# Fitting a minibinder to a DUF302 protein

An isoleucine on one of the target's helices gathers binder side chains from both ends of the chain. It belongs to a DUF302 domain-containing protein from a Candidatus Woesearchaeota archaeon, and the design facing it is a helical minibinder of 92 residues.

Target sequence: MKNKDLLLKNVVNITHNEGGWTLTVIKKDGIQNFLIIPHLDTVEALTAKLQPDTNACLVVLNARKNLDVIAERWGELVNYPKLCVIFANPESSTDKRWIIFPHTHDKITERKTLKLGLESLFAMVEEVR

Starting binder: SLFEEVLKGLSPEERSAFRFLLNFLISFGFPPSYVRLIEEGFSGEEAAKMLKKFVKQKSKGMGKKFEEAMEIILKNPELVKKVLKVLLELEQ

Structure prediction before any mutation:
Amino acid sequence: MKNKDLLLKNVVNITHNEGGWTLTVIKKDGIQNFLIIPHLDTVEALTAKLQPDTNACLVVLNARKNLDVIAERWGELVNYPKLCVIFANPESSTDKRWIIFPHTHDKITERKTLKLGLESLFAMVEEVR
Amino acid sequence: SLFEEVLKGLSPEERSAFRFLLNFLISFGFPPSYVRLIEEGFSGEEAAKMLKKFVKQKSKGMGKKFEEAMEIILKNPELVKKVLKVLLELEQ
């Protein structure tokens, strides 16, 4: 058994397509909701579901358009301390994903260089074309 | 906060590298359990070697330029330890 088995022992259940979430992981100490939107146009499908303390992860493809939407809507997304965004490329030959936590990243990033910083991280995982 | 106190002691170039290294370590999942063990159990030089290895492994597409940009932090064992302390603060 691997280290992932130790992490999974806190998982009580996993539900699919409930409450408008693609996936919800129910743990002994709380829940984590996942919304999978491969191609973003806006973030309203996500933010309409969020309360300030909602534990949620938005999963998108590692594509330029998705990065641009997240950067454009950054000011709204930072208001949700437990929100993360995963940029994924399942076919990447190296790392298959990178993660941001807008609330946390905003504390340590200057807004004037935010987009350049995000683009630098984006470039480290192969882009989905 | 510790993050703000550390930044006050850095040059503008060091501040930019410190901020980006934090963003990078968070975004690519430098293990939180390793952060505590390394901060408490490793010298700054040992921690720097581990972070350099992680940076090199994770930055394949832009590796050399990124590695060189991060060297201003990674060559300084005391700054490396501060990176780890700030990561622990940001975790909770």

That isoleucine is Ile108. The binder's second helix runs past it and the target's His105, meets a strand at Ile99, and rests against another helix at Leu121 and Met124. Every structure and effect described here is a computed prediction, unconfirmed by experiment.

Each variant applies its substitutions to the best design so far, and only improvements are carried forward.

## 1. N23S/L90A

Does the N23S/L90A variant improve predicted binding?

Result: No, it is a regression. In helix 2, Asn23 hydrogen-bonds to the target's Thr109 and lies against His105 and Ile108, which the shorter serine only grazes. In helix 6, alanine gives up Leu90's hold on the target's Thr104 and Ile108. Either truncation could be responsible.

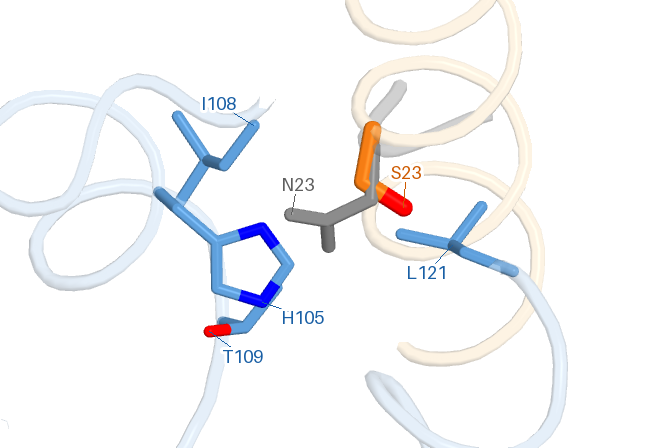
N23S, with the old side chain in gray, the new one in orange, and target residues His105, Ile108, Thr109 and Leu121 in blue. In every panel, a dashed line is a polar contact in that particular model; some don't hold up in repeat predictions, and the text doesn't count them.

## 2. R19N/I26W

Is R19N/I26W harmful or helpful?

Result: Very harmful, the prediction suggests. Both positions lie in helix 2. Arg19 hydrogen-bonds to the backbone of the target's Ile108 and pairs with Glu110, while Ile26 sits against the target's Phe101 and His105. The variant cannot be placed reliably; asparagine may be too short, tryptophan too bulky, or both.

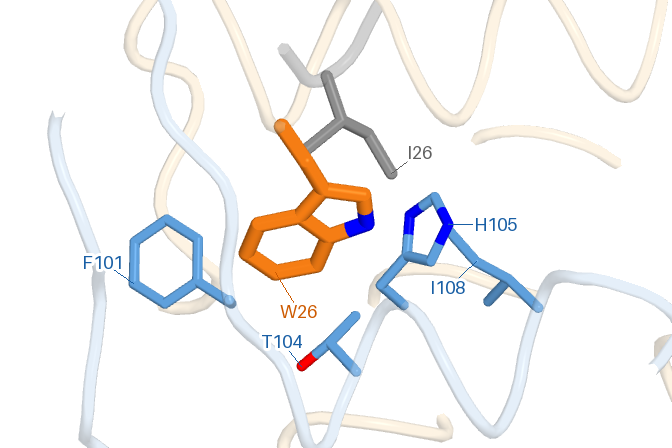
I26W beside the target's Phe101, Thr104, His105 and Ile108.

## 3. F28M/G61R

True or false: F28M/G61R would cost the binder some predicted binding.

Result: False; it is predicted to gain binding. In helix 2, Met28 keeps phenylalanine's contacts with the target's Asp95 and Met124 but drops Trp98, Leu121 and Val125. In helix 4, where glycine makes no lasting contact, Arg61 hydrogen-bonds to the backbone of the target's Ala123 and lies along Met124 and Glu126. That reach plausibly helps, though the substitutions are not separated here. Both are kept.

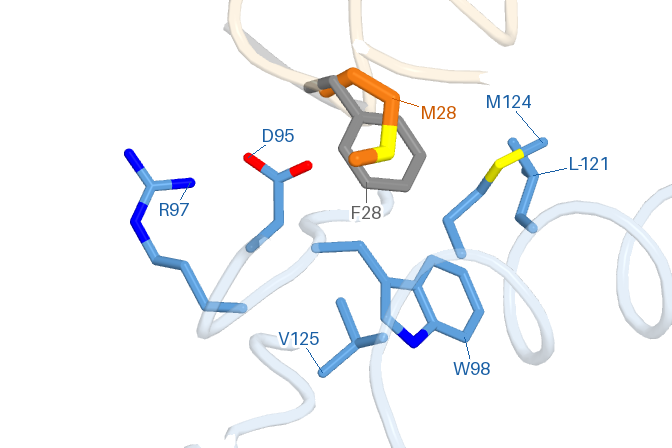
F28M among the target's Asp95, Trp98, Leu121, Met124 and Val125.

## 4. F24Y/I26W

With F24Y/I26W, would you expect a stronger or weaker binder?

Result: Far weaker, as modelled. Phe24 in helix 2 touches the target's Met124, and Ile26 touches its Phe101. Adding a hydroxyl to one and a double ring to the other leaves no dependable binding arrangement. Tryptophan at 26 is again a suspect, but again has company.

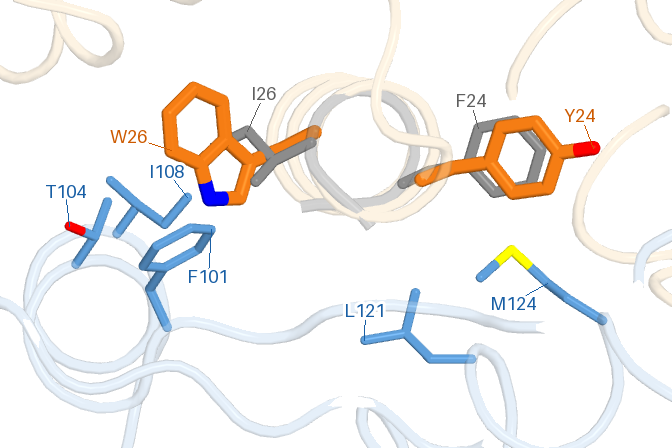
F24Y and I26W with the target's Phe101, Thr104, Ile108, Leu121 and Met124.

## 5. F3R/R61K

Does F3R/R61K raise, lower or preserve predicted binding?

Result: It lowers it sharply. Phe3 in helix 1 covers the target's Ile108, a greasy partner for a charged arginine. Lysine at 61 keeps the positive charge but lacks arginine's branched hydrogen-bonding tip, which may matter at the target's Ala123. With the variant's placement uncertain, both explanations are guesses.

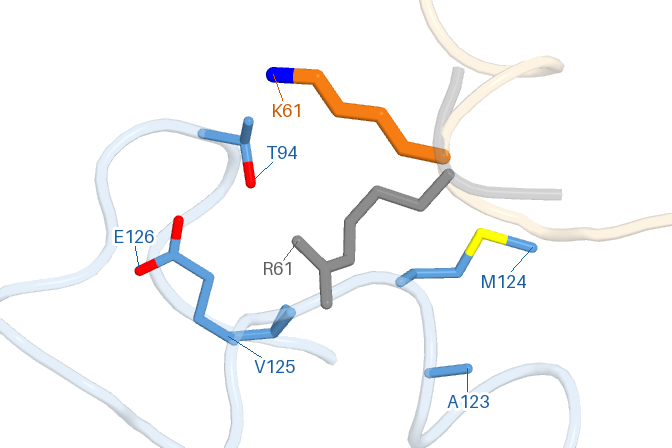
R61K, with the variant laid onto the earlier design's pose, near the target's Ala123, Met124 and Glu126.

## 6. F3L/M28H/K58N

Is F3L/M28H/K58N an improvement in modelled binding?

Result: No, it is a large regression. Beforehand, Phe3 meets the target's Ile108, Met28 meets its Asp95 and Met124, and Lys58 in helix 4 forms a salt bridge with Asp95. Afterwards, no convincing complex emerges. Neutral asparagine cannot replace that charge pair, but any of the substitutions could contribute.

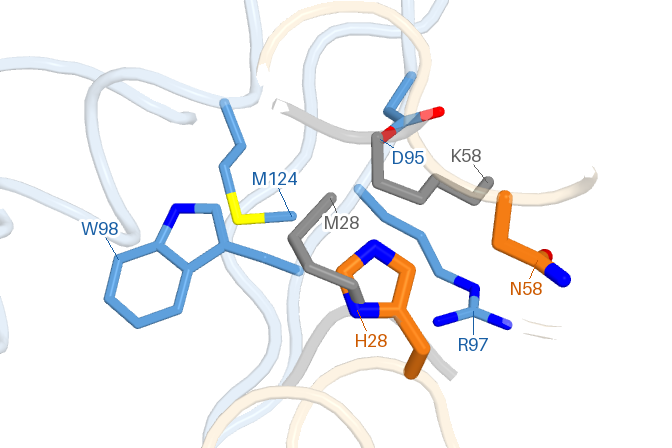
M28H and K58N near the target's Asp95, Arg97, Trp98 and Met124.

## 7. S27K

Does S27K help or harm?

Result: It harms predicted binding severely. Ser27 in helix 2 sits against the target's Leu121 and hydrogen-bonds to the backbone of Ile99 through both its own backbone and its hydroxyl. With lysine, the binder finds no reliable position. Such a close approach probably leaves no room for a long side chain.

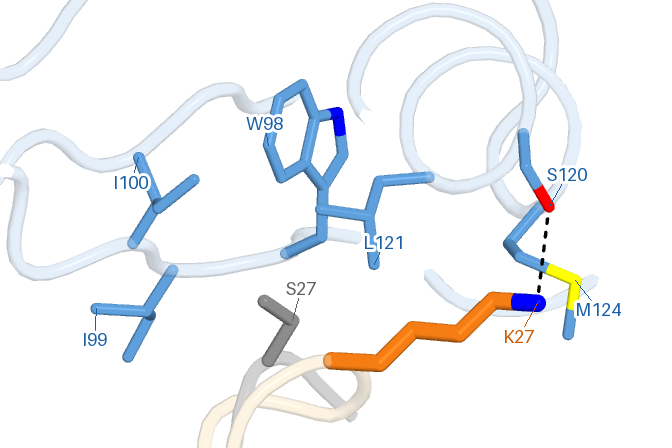
S27K beside the target's Trp98, Ile99, Ile100 and Leu121.

## 8. N23R/F66M

True or false: N23R/F66M would give up some computed binding.

Result: False; computed binding improves. Arg23 loses asparagine's hydrogen bonds to the target's His105 and Thr109 but lies against both and against Ile108, perhaps using its long stem as a packing surface. Position 66 in helix 5 has no steady target contact before or after. The contacts leave the gain largely unexplained, and both substitutions go forward.

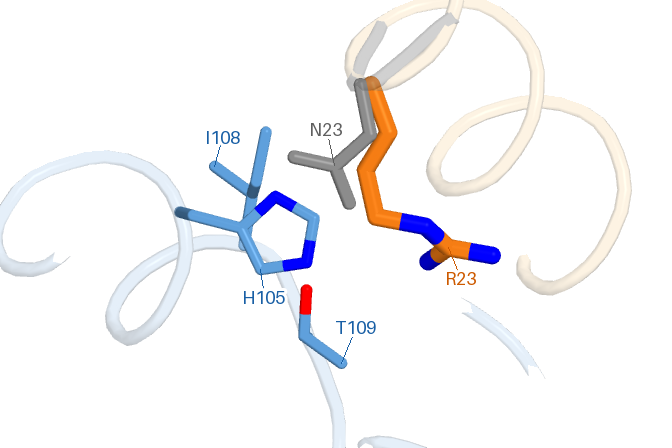
N23R against the target's His105, Ile108 and Thr109.

## 9. L22G

Would L22G make a stronger or weaker binder?

Result: Much weaker, by prediction. Leu22 only brushes the target's Ile108 at this stage, so lost contact hardly explains why the variant has no trustworthy placement. Glycine is a poor helix former and may unsettle helix 2, which carries much of the interface.

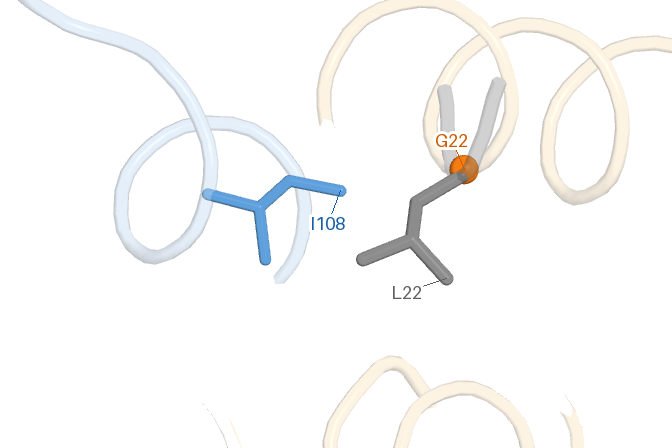
L22G, with the variant laid onto the earlier design's pose, beside the target's Ile108.

## 10. G63N

Is predicted binding raised, lowered or preserved by G63N?

Result: Raised. Neither residue at this loop position holds a contact with the target. Nearby, the binder's Met66 now reaches the target's Met124, while Arg23 slips off its Thr109. The benefit seems indirect, possibly from a reshaped loop, and Asn63 joins the best design so far.

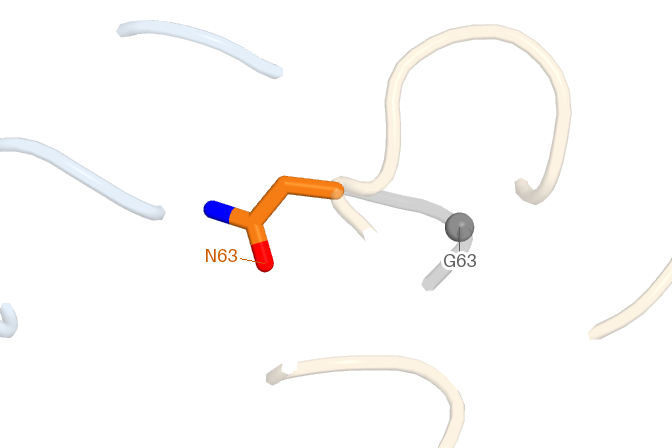
G63N, with the old binder laid onto the new pose and no target residue close enough to draw.

## 11. S33T/R61I

Does S33T/R61I represent an improvement in predicted binding?

Result: No, a regression. Position 33 in helix 3 stays off the interface. Arg61 bonds to the target's Ala123 backbone and spans Met124, Val125 and Glu126, whereas isoleucine merely skims Met124. The binder's Met62 and Met66 also lose some packing, making position 61 the likelier cause.

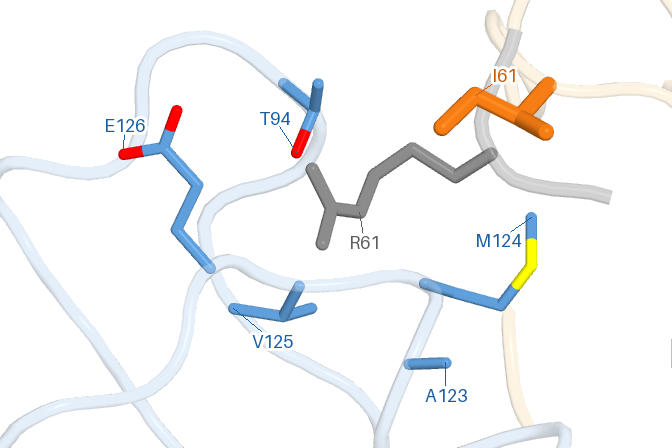
R61I near the target's Ala123, Met124, Val125 and Glu126.

## 12. L22E/S27N

Is L22E/S27N helpful or harmful?

Result: Very harmful, going by the prediction. Leu22 now rests on the target's Ile108, and Ser27 still grips the Ile99 backbone. The variant yields no clear binding arrangement. A charge beside isoleucine and a larger side chain at the strand are both plausible problems.

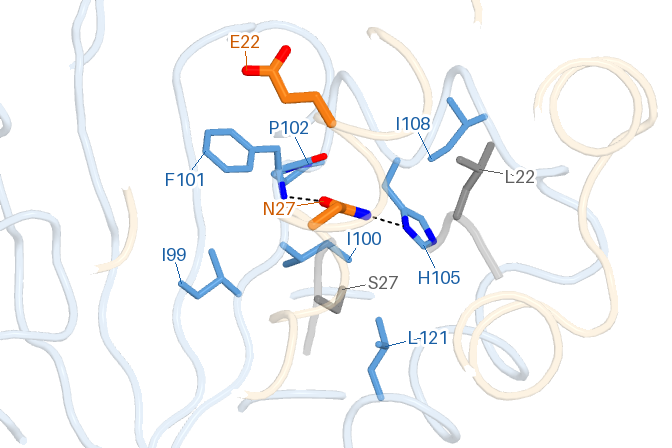
S27N and L22E with the target's Ile99, Phe101, His105, Ile108 and Leu121.

## 13. R61Y

True or false: R61Y would cost some modelled binding.

Result: True, some modelled binding is lost. Tyrosine touches the target's Thr94 and Met124 and hydrogen-bonds to Glu126, but forfeits the Ala123 backbone bond and the Val125 contact. This lone substitution suggests that arginine's backbone bond, or its charge near Glu126, is worth more than what the ring offers.

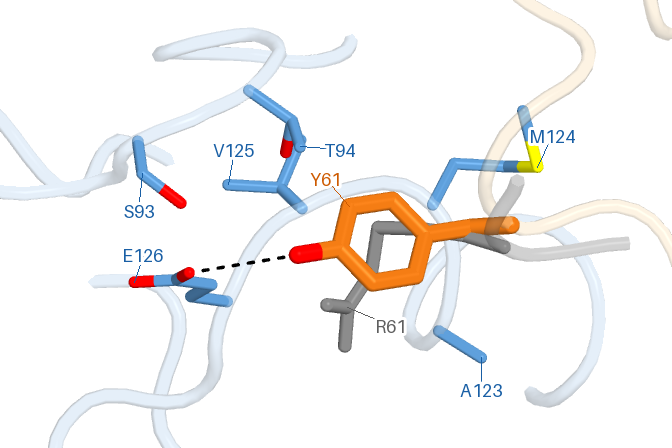
R61Y among the target's Thr94, Ala123, Met124, Val125 and Glu126.

## 14. L21F/G29E/M50E

After L21F/G29E/M50E, would you call the binder stronger or weaker?

Result: Stronger, as predicted. In the loop after helix 2, where glycine holds nothing, Glu29 forms a salt bridge with the target's Arg97 and leans on Ile99. The binder's Arg23 also gains a bond to the Ile108 backbone and regains Thr109. Positions 21 (helix 2) and 50 (helix 4) stay clear of the target. The new charge pair is an appealing but unisolated explanation, and all three substitutions are kept.

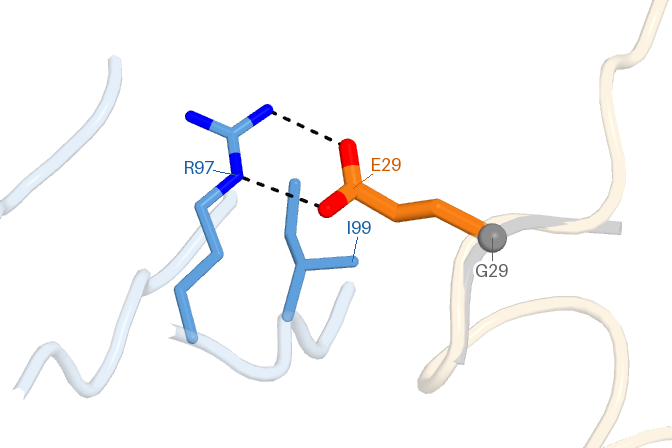
G29E beside the target's Arg97 and Ile99.

## 15. R23L

Does R23L raise, lower or preserve computed binding?

Result: It preserves it. Leucine loses the bond to the target's Ile108 backbone but still covers His105, Ile108 and Thr109, and the binder's Arg19 settles against Ile108. Packing appears to matter more than charge here. With no clear gain, Arg23 stays.

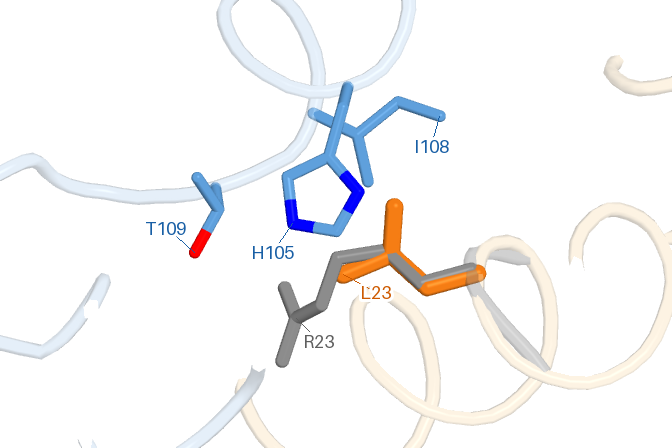
R23L against the target's His105, Ile108 and Thr109.

## 16. I26F/R61L

Does I26F/R61L improve the expected binding?

Result: No, it is a steep regression. Phe26 meets the target's Thr104 in place of Phe101. Leu61 keeps only the target's Glu126, losing Met124, Val125 and the Ala123 bond. Separate patches are disturbed together, so the blame cannot be divided.

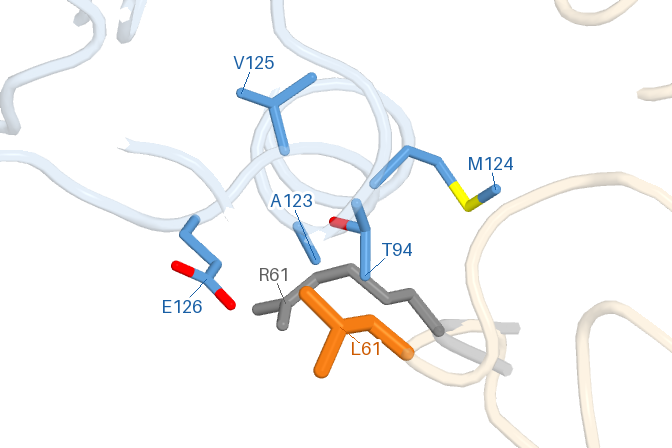
R61L near the target's Ala123, Met124, Val125 and Glu126.

## 17. V35A

Is V35A harmful or helpful?

Result: Neither, according to the prediction. This helix 3 position has no lasting target contact as valine or alanine. The binder's Arg23 picks up a hydrogen bond to the target's Thr109 without evident benefit, and Val35 remains.

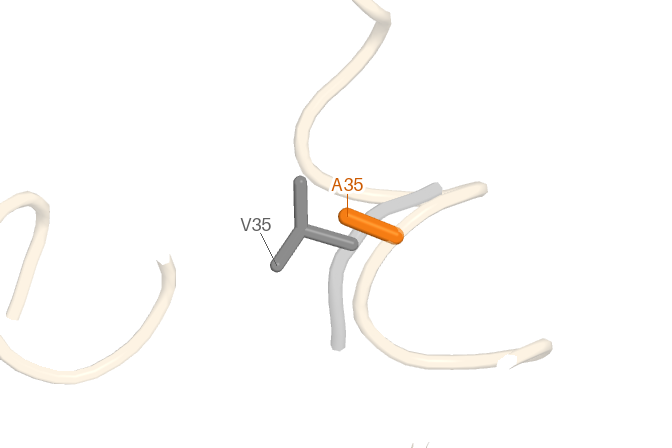
V35A, with no target residue near enough to draw.

## 18. S11N/F30L

True or false: S11N/F30L would cost the binder some predicted binding.

Result: False; predicted binding is retained at about the same level. Both positions lie in loops and engage the target neither before nor after, which probably explains the tolerance. Neither substitution is carried forward.

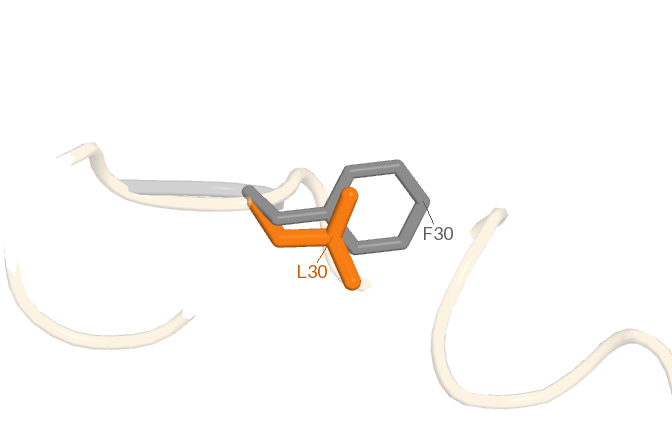
F30L, with no target residue close enough to appear.

## The best design

Variant 14 is the best overall, with a confidently modelled interface and far better predicted binding than the start. It carries L21F/N23R/F28M/G29E/M50E/G61R/G63N/F66M.

Final binder: SLFEEVLKGLSPEERSAFRFFLRFLISMEFPPSYVRLIEEGFSGEEAAKELKKFVKQKSKRMNKKMEEAMEIILKNPELVKKVLKVLLELEQ

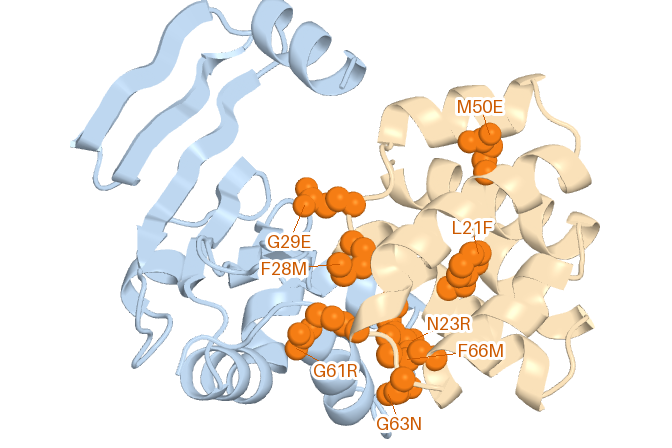
The final complex, with the target in pale blue, the binder in pale orange, and side chains that differ from the start as orange spheres.

## What this target wants

Around the target's Ile108, the predictions favor hydrophobic cover from the binder's Phe3, Leu22 and Leu90, with Arg19 bonding to the target backbone. Binder position 23 needs enough side chain to pack against this patch, and arginine and leucine serve about equally.

Along the target's strand, they favor a small serine at binder position 27 to hydrogen-bond with Ile99, flanked by Ile26 and Met28. The best design also matches charges, setting Glu29 against the target's Arg97 and Lys58 against its Asp95. Around the target's Met124, it places the nonpolar Phe24, Met62 and Met66, while Arg61 reaches the Ala123 backbone. Asn63 seems to help indirectly.

The clearest things to avoid, each seen alone, are lysine at 27, glycine at 22 and, less severely, tyrosine at 61. Combined substitutions also cast doubt on aromatic rings at 26, other replacements for Arg61, and charged residues at 3 or 22, where the predictions favor a nonpolar surface facing the target's Ile108.